Sequence changes in a minibinder against a Thalictrum thalictroides Rho guanine nucleotide exchange factor

Target sequence: MASFNVSIQESSDPAGKKPQKDSSKNAPLDGNVVFLVFCREDPVSEEELRDYLSSTYGDVVEEIVMEEIDILRQEQPLYARVTFRSQATVDAIMDGNERIQFVINGKHVWARIYIPRE

Starting binder sequence: NKKKKKKKKKKKKKIKKLEKAIILLKKMIVEKIEMLNQEDDVNSSSSVWLMDLIQQLFHLLKKAKRMLKEVKKQN

Co-folded model of the target and the binder:
Amino acid sequence: MASFNVSIQESSDPAGKKPQKDSSKNAPLDGNVVFLVFCREDPVSEEELRDYLSSTYGDVVEEIVMEEIDILRQEQPLYARVTFRSQATVDAIMDGNERIQFVINGKHVWARIYIPRE
Amino acid sequence: NKKKKKKKKKKKKKIKKLEKAIILLKKMIVEKIEMLNQEDDVNSSSSVWLMDLIQQLFHLLKKAKRMLKEVKKQN
């Protein structure tokens, strides 16, 4: 088996260093979706997220679904699913890693490959 | 009549269980997101575990909401 690349940030993010093993052994059935988690103190809006993705990667987003948790009475988005037009875009963004961190307008966004469950 | 009453009672109990589960899942998600936001390193074992857990809780929440909607629809 060929060695796989190690770092979770080979493609974009300079901050995190990652041991190689976080590449899961099998890709999910639908690998064109990414799950995002936001910081509650400083959440990223859908507009900020869309602007970041389009300016960084181009016209790659098919759908963004922002999820809010109403029990805080703030209805701020705490997590989202982003559907990209192709898995190739997800592969480029994640660069073989299952998890990465973005920085959008100085705000940390945690990202992982979305594993759909029925 | 007794059969109808028993069905209605069972449905009502299932709805209440699902509503309680949904509330609990929302609270757990918020708690784990707060813990994740205290992490600086995407590579720490805590960060990895929290991200996996948060997505699992999200799936359970969506499933519970879907089940509740379906139970309420069955009259």

All structures are modelled, and each change in binding reflects a computed assessment of the interface rather than a measurement.

Mutant 1. K26→F + E39→Q lowers predicted affinity relative to the starting binder. Originally, binder K26 in helix 1 lies against target I69 and I71, and binder loop residue E39 against target W110. Phenylalanine might seem suited to the isoleucines, but the mutant cannot be placed reliably, and neither change can be singled out.

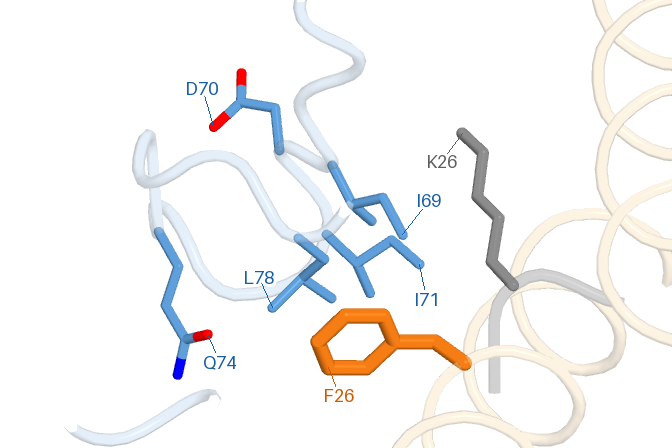
K26→F near target I69, I71 and L78, with the old side chain gray, the new one orange and target residues blue. These views use one predicted model apiece and draw its polar contacts as dashes; the description keeps to bonds found in a majority of the models.

Mutant 2. With K26→F + D52→E, predicted affinity falls. Binder D52, in helix 2, forms salt bridges with target R99 and R112, and glutamate keeps that charge on a longer arm. The binding mode is uncertain. K26→F is common to both losses so far, but is never tested alone.

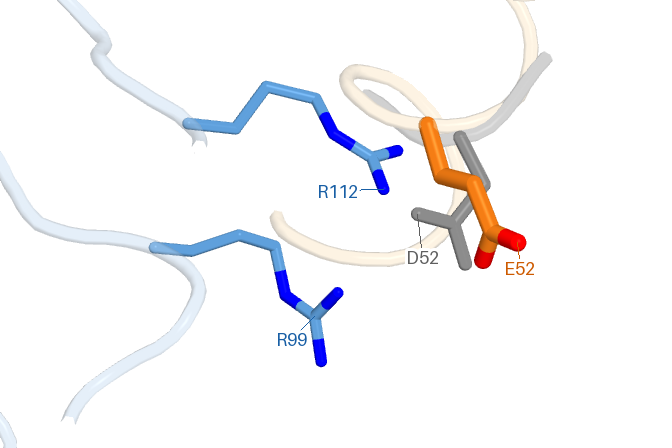
D52→E beside target R99 and R112, with the mutant laid onto the earlier pose.

Mutant 3. N43→F weakens predicted binding. This binder loop asparagine has no consistent partner on the target, and the mutant's placement is unreliable, so contacts do not explain the loss.

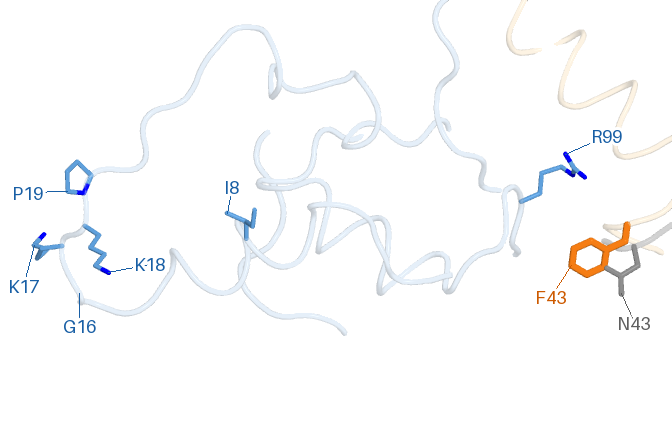
N43→F with target I8, K17, K18, P19 and R99.

Mutant 4. Predicted affinity falls for V30→I + L36→Y + H59→A. In binder helix 1, V30 touches target I69, and L36 touches target V37 and W110. Alanine removes the helix 2 histidine that meets target Y114 and R117 and hydrogen-bonds to the I115 backbone. That could be costly, but no dependable complex emerges to separate the effects.

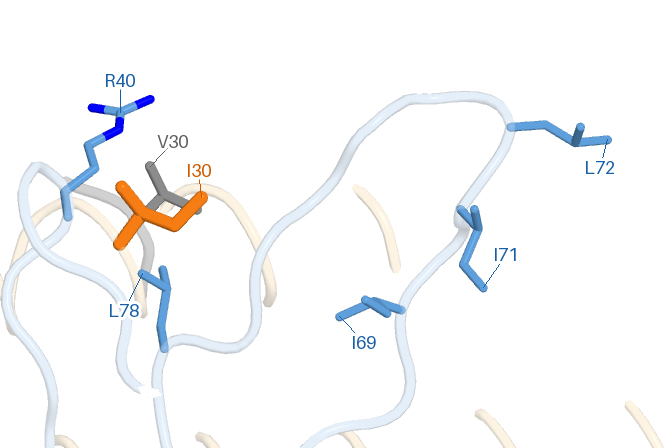
V30→I with target R40, I69, I71, L72 and L78.

Mutant 5. E39→W + V48→F also reduces predicted affinity. Binder E39 rests against target W110, and V48, in helix 2, against target R99. The bulky rings may crowd these sites, although the model is too uncertain to show it.

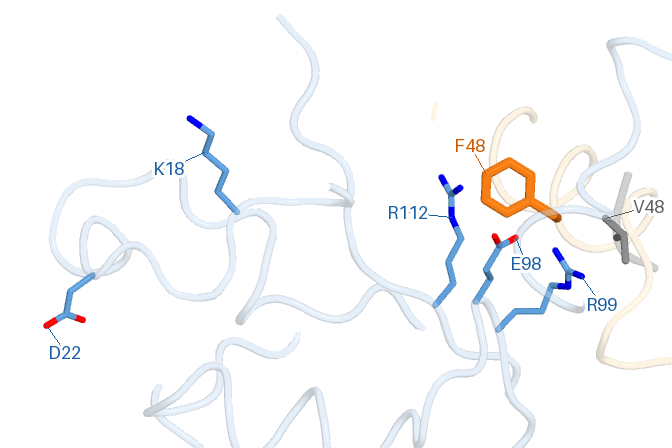
V48→F with target E98, R99 and R112.

Mutant 6. D40→K + D41→E + Q55→R gives lower predicted affinity. In the binder loop, D40 has no regular partner and D41 only grazes target W110. Binder Q55, in helix 2, lies against target F35, R112 and Y114 and hydrogen-bonds to the I115 backbone. An arginine here might be repelled by R112, but the mutant's position is unresolved.

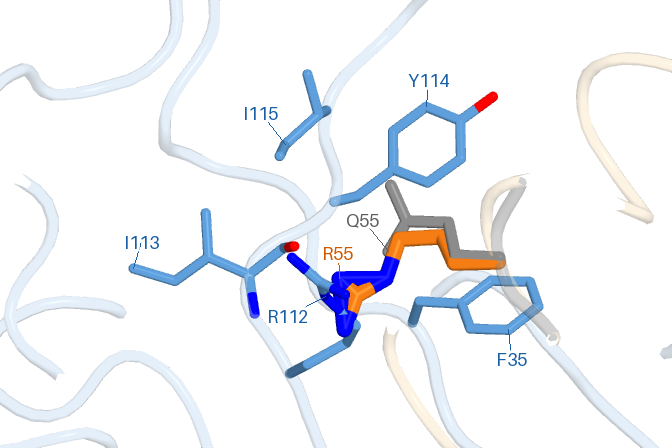
Q55→R near target F35, R112, Y114 and I115, with the mutant laid onto the earlier pose.

Mutant 7. On introducing M51→S, predicted affinity falls. The helix 2 methionine contacts target R99 and W110, and the much shorter serine probably gives up that packing. No reliable arrangement is found, and the starting binder remains the running best.

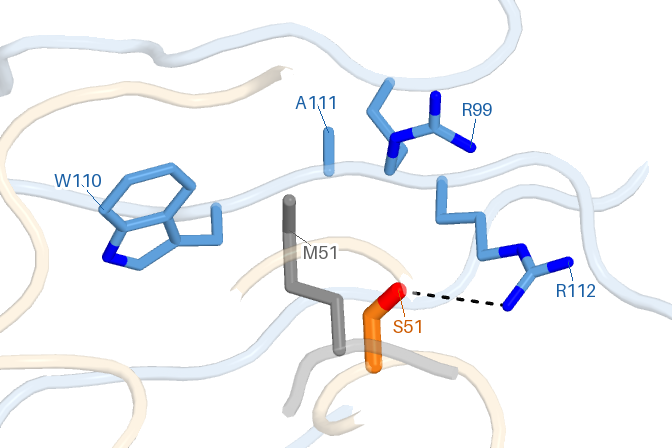
M51→S with target R99, W110, A111 and R112.

Mutant 8. E39→Q + L53→W + Q55→L raises predicted affinity sharply and becomes the running best. Binder Q39 stays against target W110, while position 53 in helix 2 makes no lasting contact before or after. Binder L55 loses the hydrogen bond to target I115 but still meets F35, R112 and Y114, a largely aromatic patch that plausibly suits leucine. Elsewhere, binder K65 gains a salt bridge to target E68, and binder D52 loses its bridge to target R99. No single change can be credited.

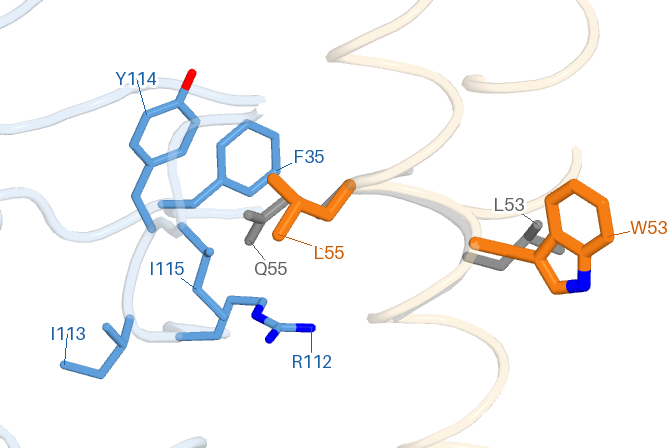
Q55→L and L53→W, with target F35, R112, Y114 and I115.

Mutant 9. E34→Y + V42→W + K62→E causes a large fall in predicted affinity. In helix 1, binder Y34 still touches target R40 but cannot keep the salt bridge. Binder loop residue V42 fits against target R99, I100, Q101 and W110, whereas tryptophan meets C39 and W110, and binder N37 and Q39 lose their interactions with W110. In helix 2, binder E62 turns a like-charge encounter with target R81 into a salt bridge, which apparently cannot offset the losses.

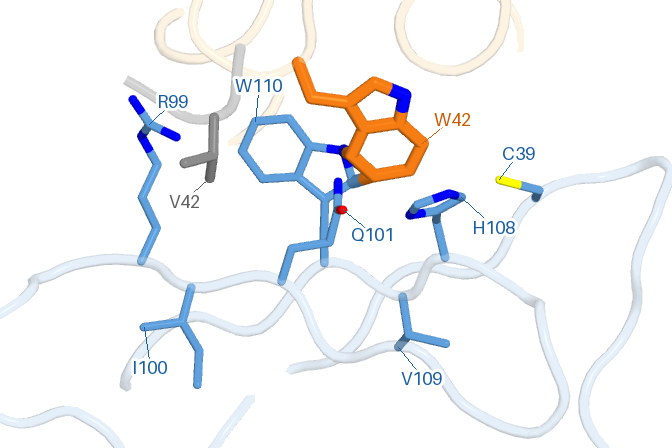
V42→W with target C39, R99, I100, Q101 and W110.

Mutant 10. K65→R leaves predicted affinity essentially unchanged and is not retained. The helix 2 arginine preserves the salt bridge to target E68 and adds packing there, while binder H59 loses its hydrogen bond to target I115. Either positive side chain seems adequate.

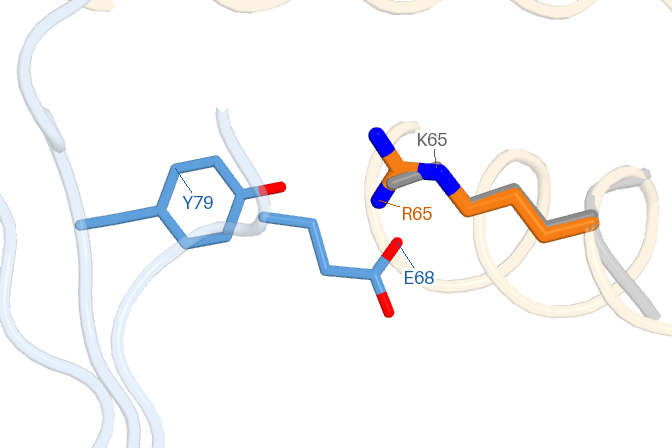
K65→R beside target E68 and Y79, with the old binder laid onto the new pose.

Mutant 11. Predicted affinity drops steeply with L36→W + N37→R. In the running best, binder L36 contacts target V37 and W110, while binder N37 touches target C39 and hydrogen-bonds to W110 and the F38 backbone. Larger side chains may not fit this close-set part of helix 1, though the mutant yields no trustworthy complex.

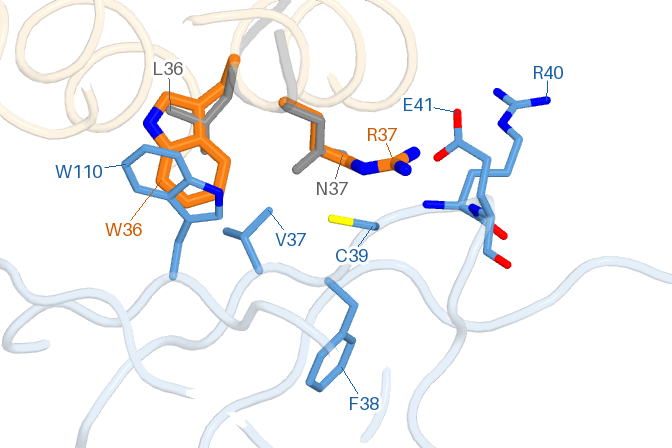
L36→W and N37→R near target V37, F38, C39 and W110, with the mutant laid onto the earlier pose.

Mutant 12. For F58→W + K65→H, predicted affinity falls markedly. In helix 2, binder W58 keeps the phenylalanine's target neighbours F35, Y79, R81 and Y114, but H65 only brushes target E68, losing the salt bridge. Binder V30 and S47 also lose contact with target L78 and W110, respectively. The larger ring may shift the binder, but its effect is not isolated.

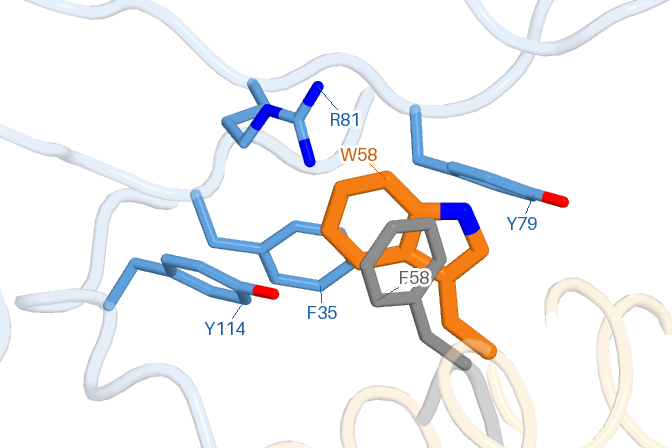
F58→W among target F35, Y79, R81 and Y114.

Mutant 13. F58→L greatly lowers predicted affinity. Leucine still reaches target F35 and Y79 but no longer R81 or Y114. Binder I29 also separates from target Y79, and binder H59 from target Y114 and I115. Together with the previous mutant, this suggests that phenylalanine's size and flat ring suit the site.

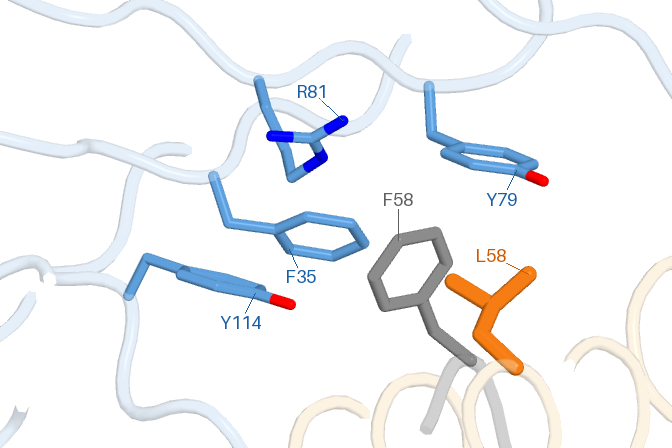
F58→L among target F35, Y79, R81 and Y114.

Mutant 14. I33→H + L55→Y makes little difference to predicted affinity and is not kept. In helix 1, binder I33 touches target V37 and L78; histidine keeps L78, exchanges V37 for F38, C39 and R40, and hydrogen-bonds to the F38 backbone. Binder Y55 retains leucine's partners and adds a hydrogen bond to the target I115 backbone. Losses may cancel these gains, since binder N37 gives up its own bond to target F38 and binder L36 leaves target V37.

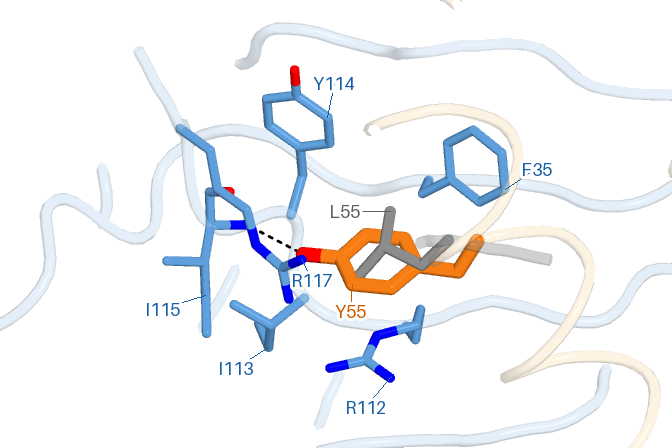
L55→Y with target F35, R112, Y114, I115 and R117.

Mutant 15. With L36→P, predicted affinity falls substantially. Proline replaces the helix 1 leucine that touches target V37 and W110, and it cannot donate a helical backbone hydrogen bond. Distortion of the helix is a plausible cause, although the mutant's placement is undetermined.

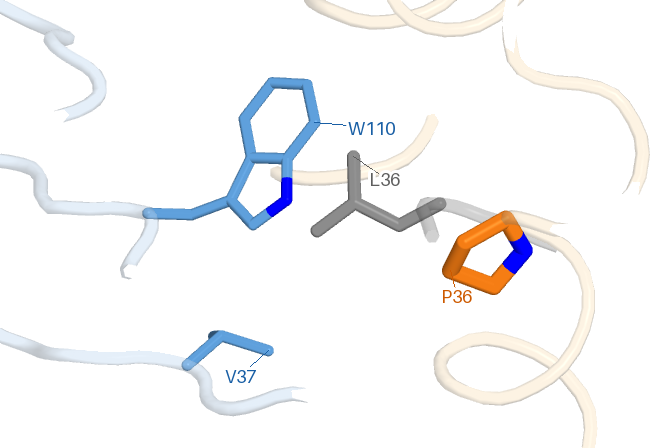
L36→P beside target V37 and W110, with the mutant laid onto the earlier pose.

Mutant 16. Predicted affinity holds about level for L55→I + L61→A, so the running best stands. Binder I55 meets target F35, R112 and Y114 as leucine does, and A61 forfeits only a marginal helix 2 contact with target Y79. Binder I33 and F58 gain contacts with target Y79 and E67, respectively, while binder H59 and K65 lose their bonds to target I115 and E68. Position 55 seems to tolerate several hydrophobic shapes.

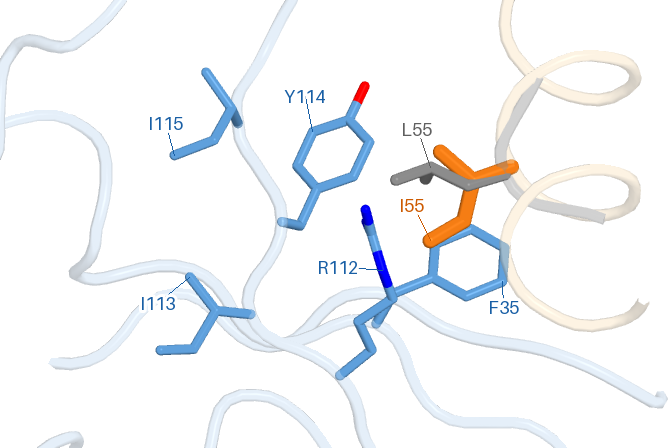
L55→I with target F35, R112, Y114 and I115.

Mutant 17. M51→S + K65→R raises predicted affinity, and both changes are carried forward. Binder M51, here lying against target V37, W110 and R112, gives way to a serine that hydrogen-bonds to R112, including through the backbone. Binder R65 keeps the salt bridge to target E68. Because K65→R alone is neutral, serine probably drives the gain. Its opposite effect in mutant 7 suggests that it depends on the changes acquired in mutant 8.

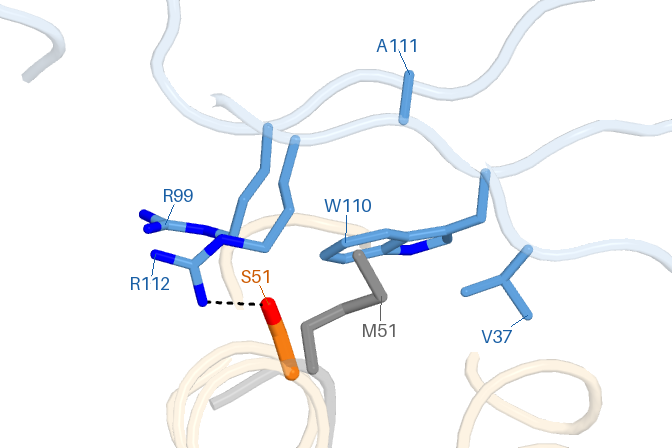
M51→S with target V37, R99, W110 and R112.

Mutant 18. Predicted affinity rises with I29→L, which is retained. Both side chains meet target Y79 from helix 1, so the local contact does not explain the gain. A subtle repositioning may contribute: binder K26 gains a salt bridge to target E67, binder V42 regains target R99, and binder L55 reaches target I115. Meanwhile, binder I33 leaves target L78 and binder R65 leaves target E68.

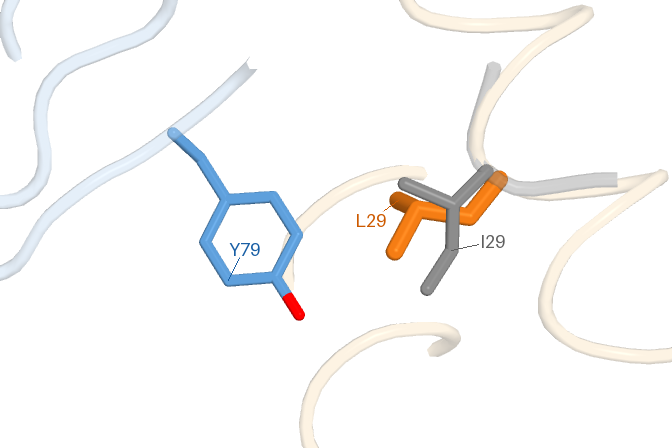
I29→L beside target Y79.

Mutant 18 is the best design overall, carrying I29→L + E39→Q + M51→S + L53→W + Q55→L + K65→R. Its interface is modelled with confidence, and its predicted affinity is far above that of the starting binder.

Final binder sequence: NKKKKKKKKKKKKKIKKLEKAIILLKKMLVEKIEMLNQQDDVNSSSSVWLSDWILQLFHLLKKARRMLKEVKKQN

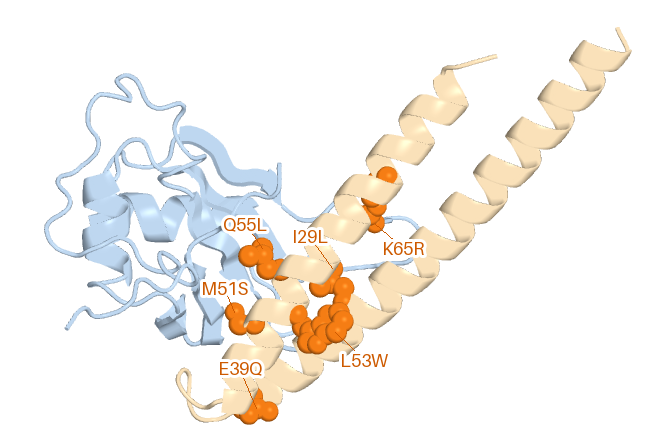
The final complex, with the target pale blue, the binder pale orange and the changed side chains as orange spheres.

The predictions favor a binder that covers two aromatic regions of the target's strands and adjoining loops. At target F35, Y79 and Y114, they favor phenylalanine at binder position 58, leucine at 29 and a hydrophobic residue at 55, with binder H59 bonding to the target I115 backbone. Around target W110, they favor keeping binder L36, the hydrogen-bonding N37 and the compact V42. Serine at 51 can bond to target R112, but helps only in the improved background.

Complementary charges border these regions: binder K26 pairs with target E67 and E75, binder E34 with target R40, and binder D52 with target R112. Position 65 accepts lysine or arginine, although its salt bridge is absent from the final model. The predictions argue against leucine at 58 and proline at 36. Larger side chains at 36, 37, 42, 48 and 58, and phenylalanine at 26, also accompany lower predicted affinity, though each is tested only alongside other changes.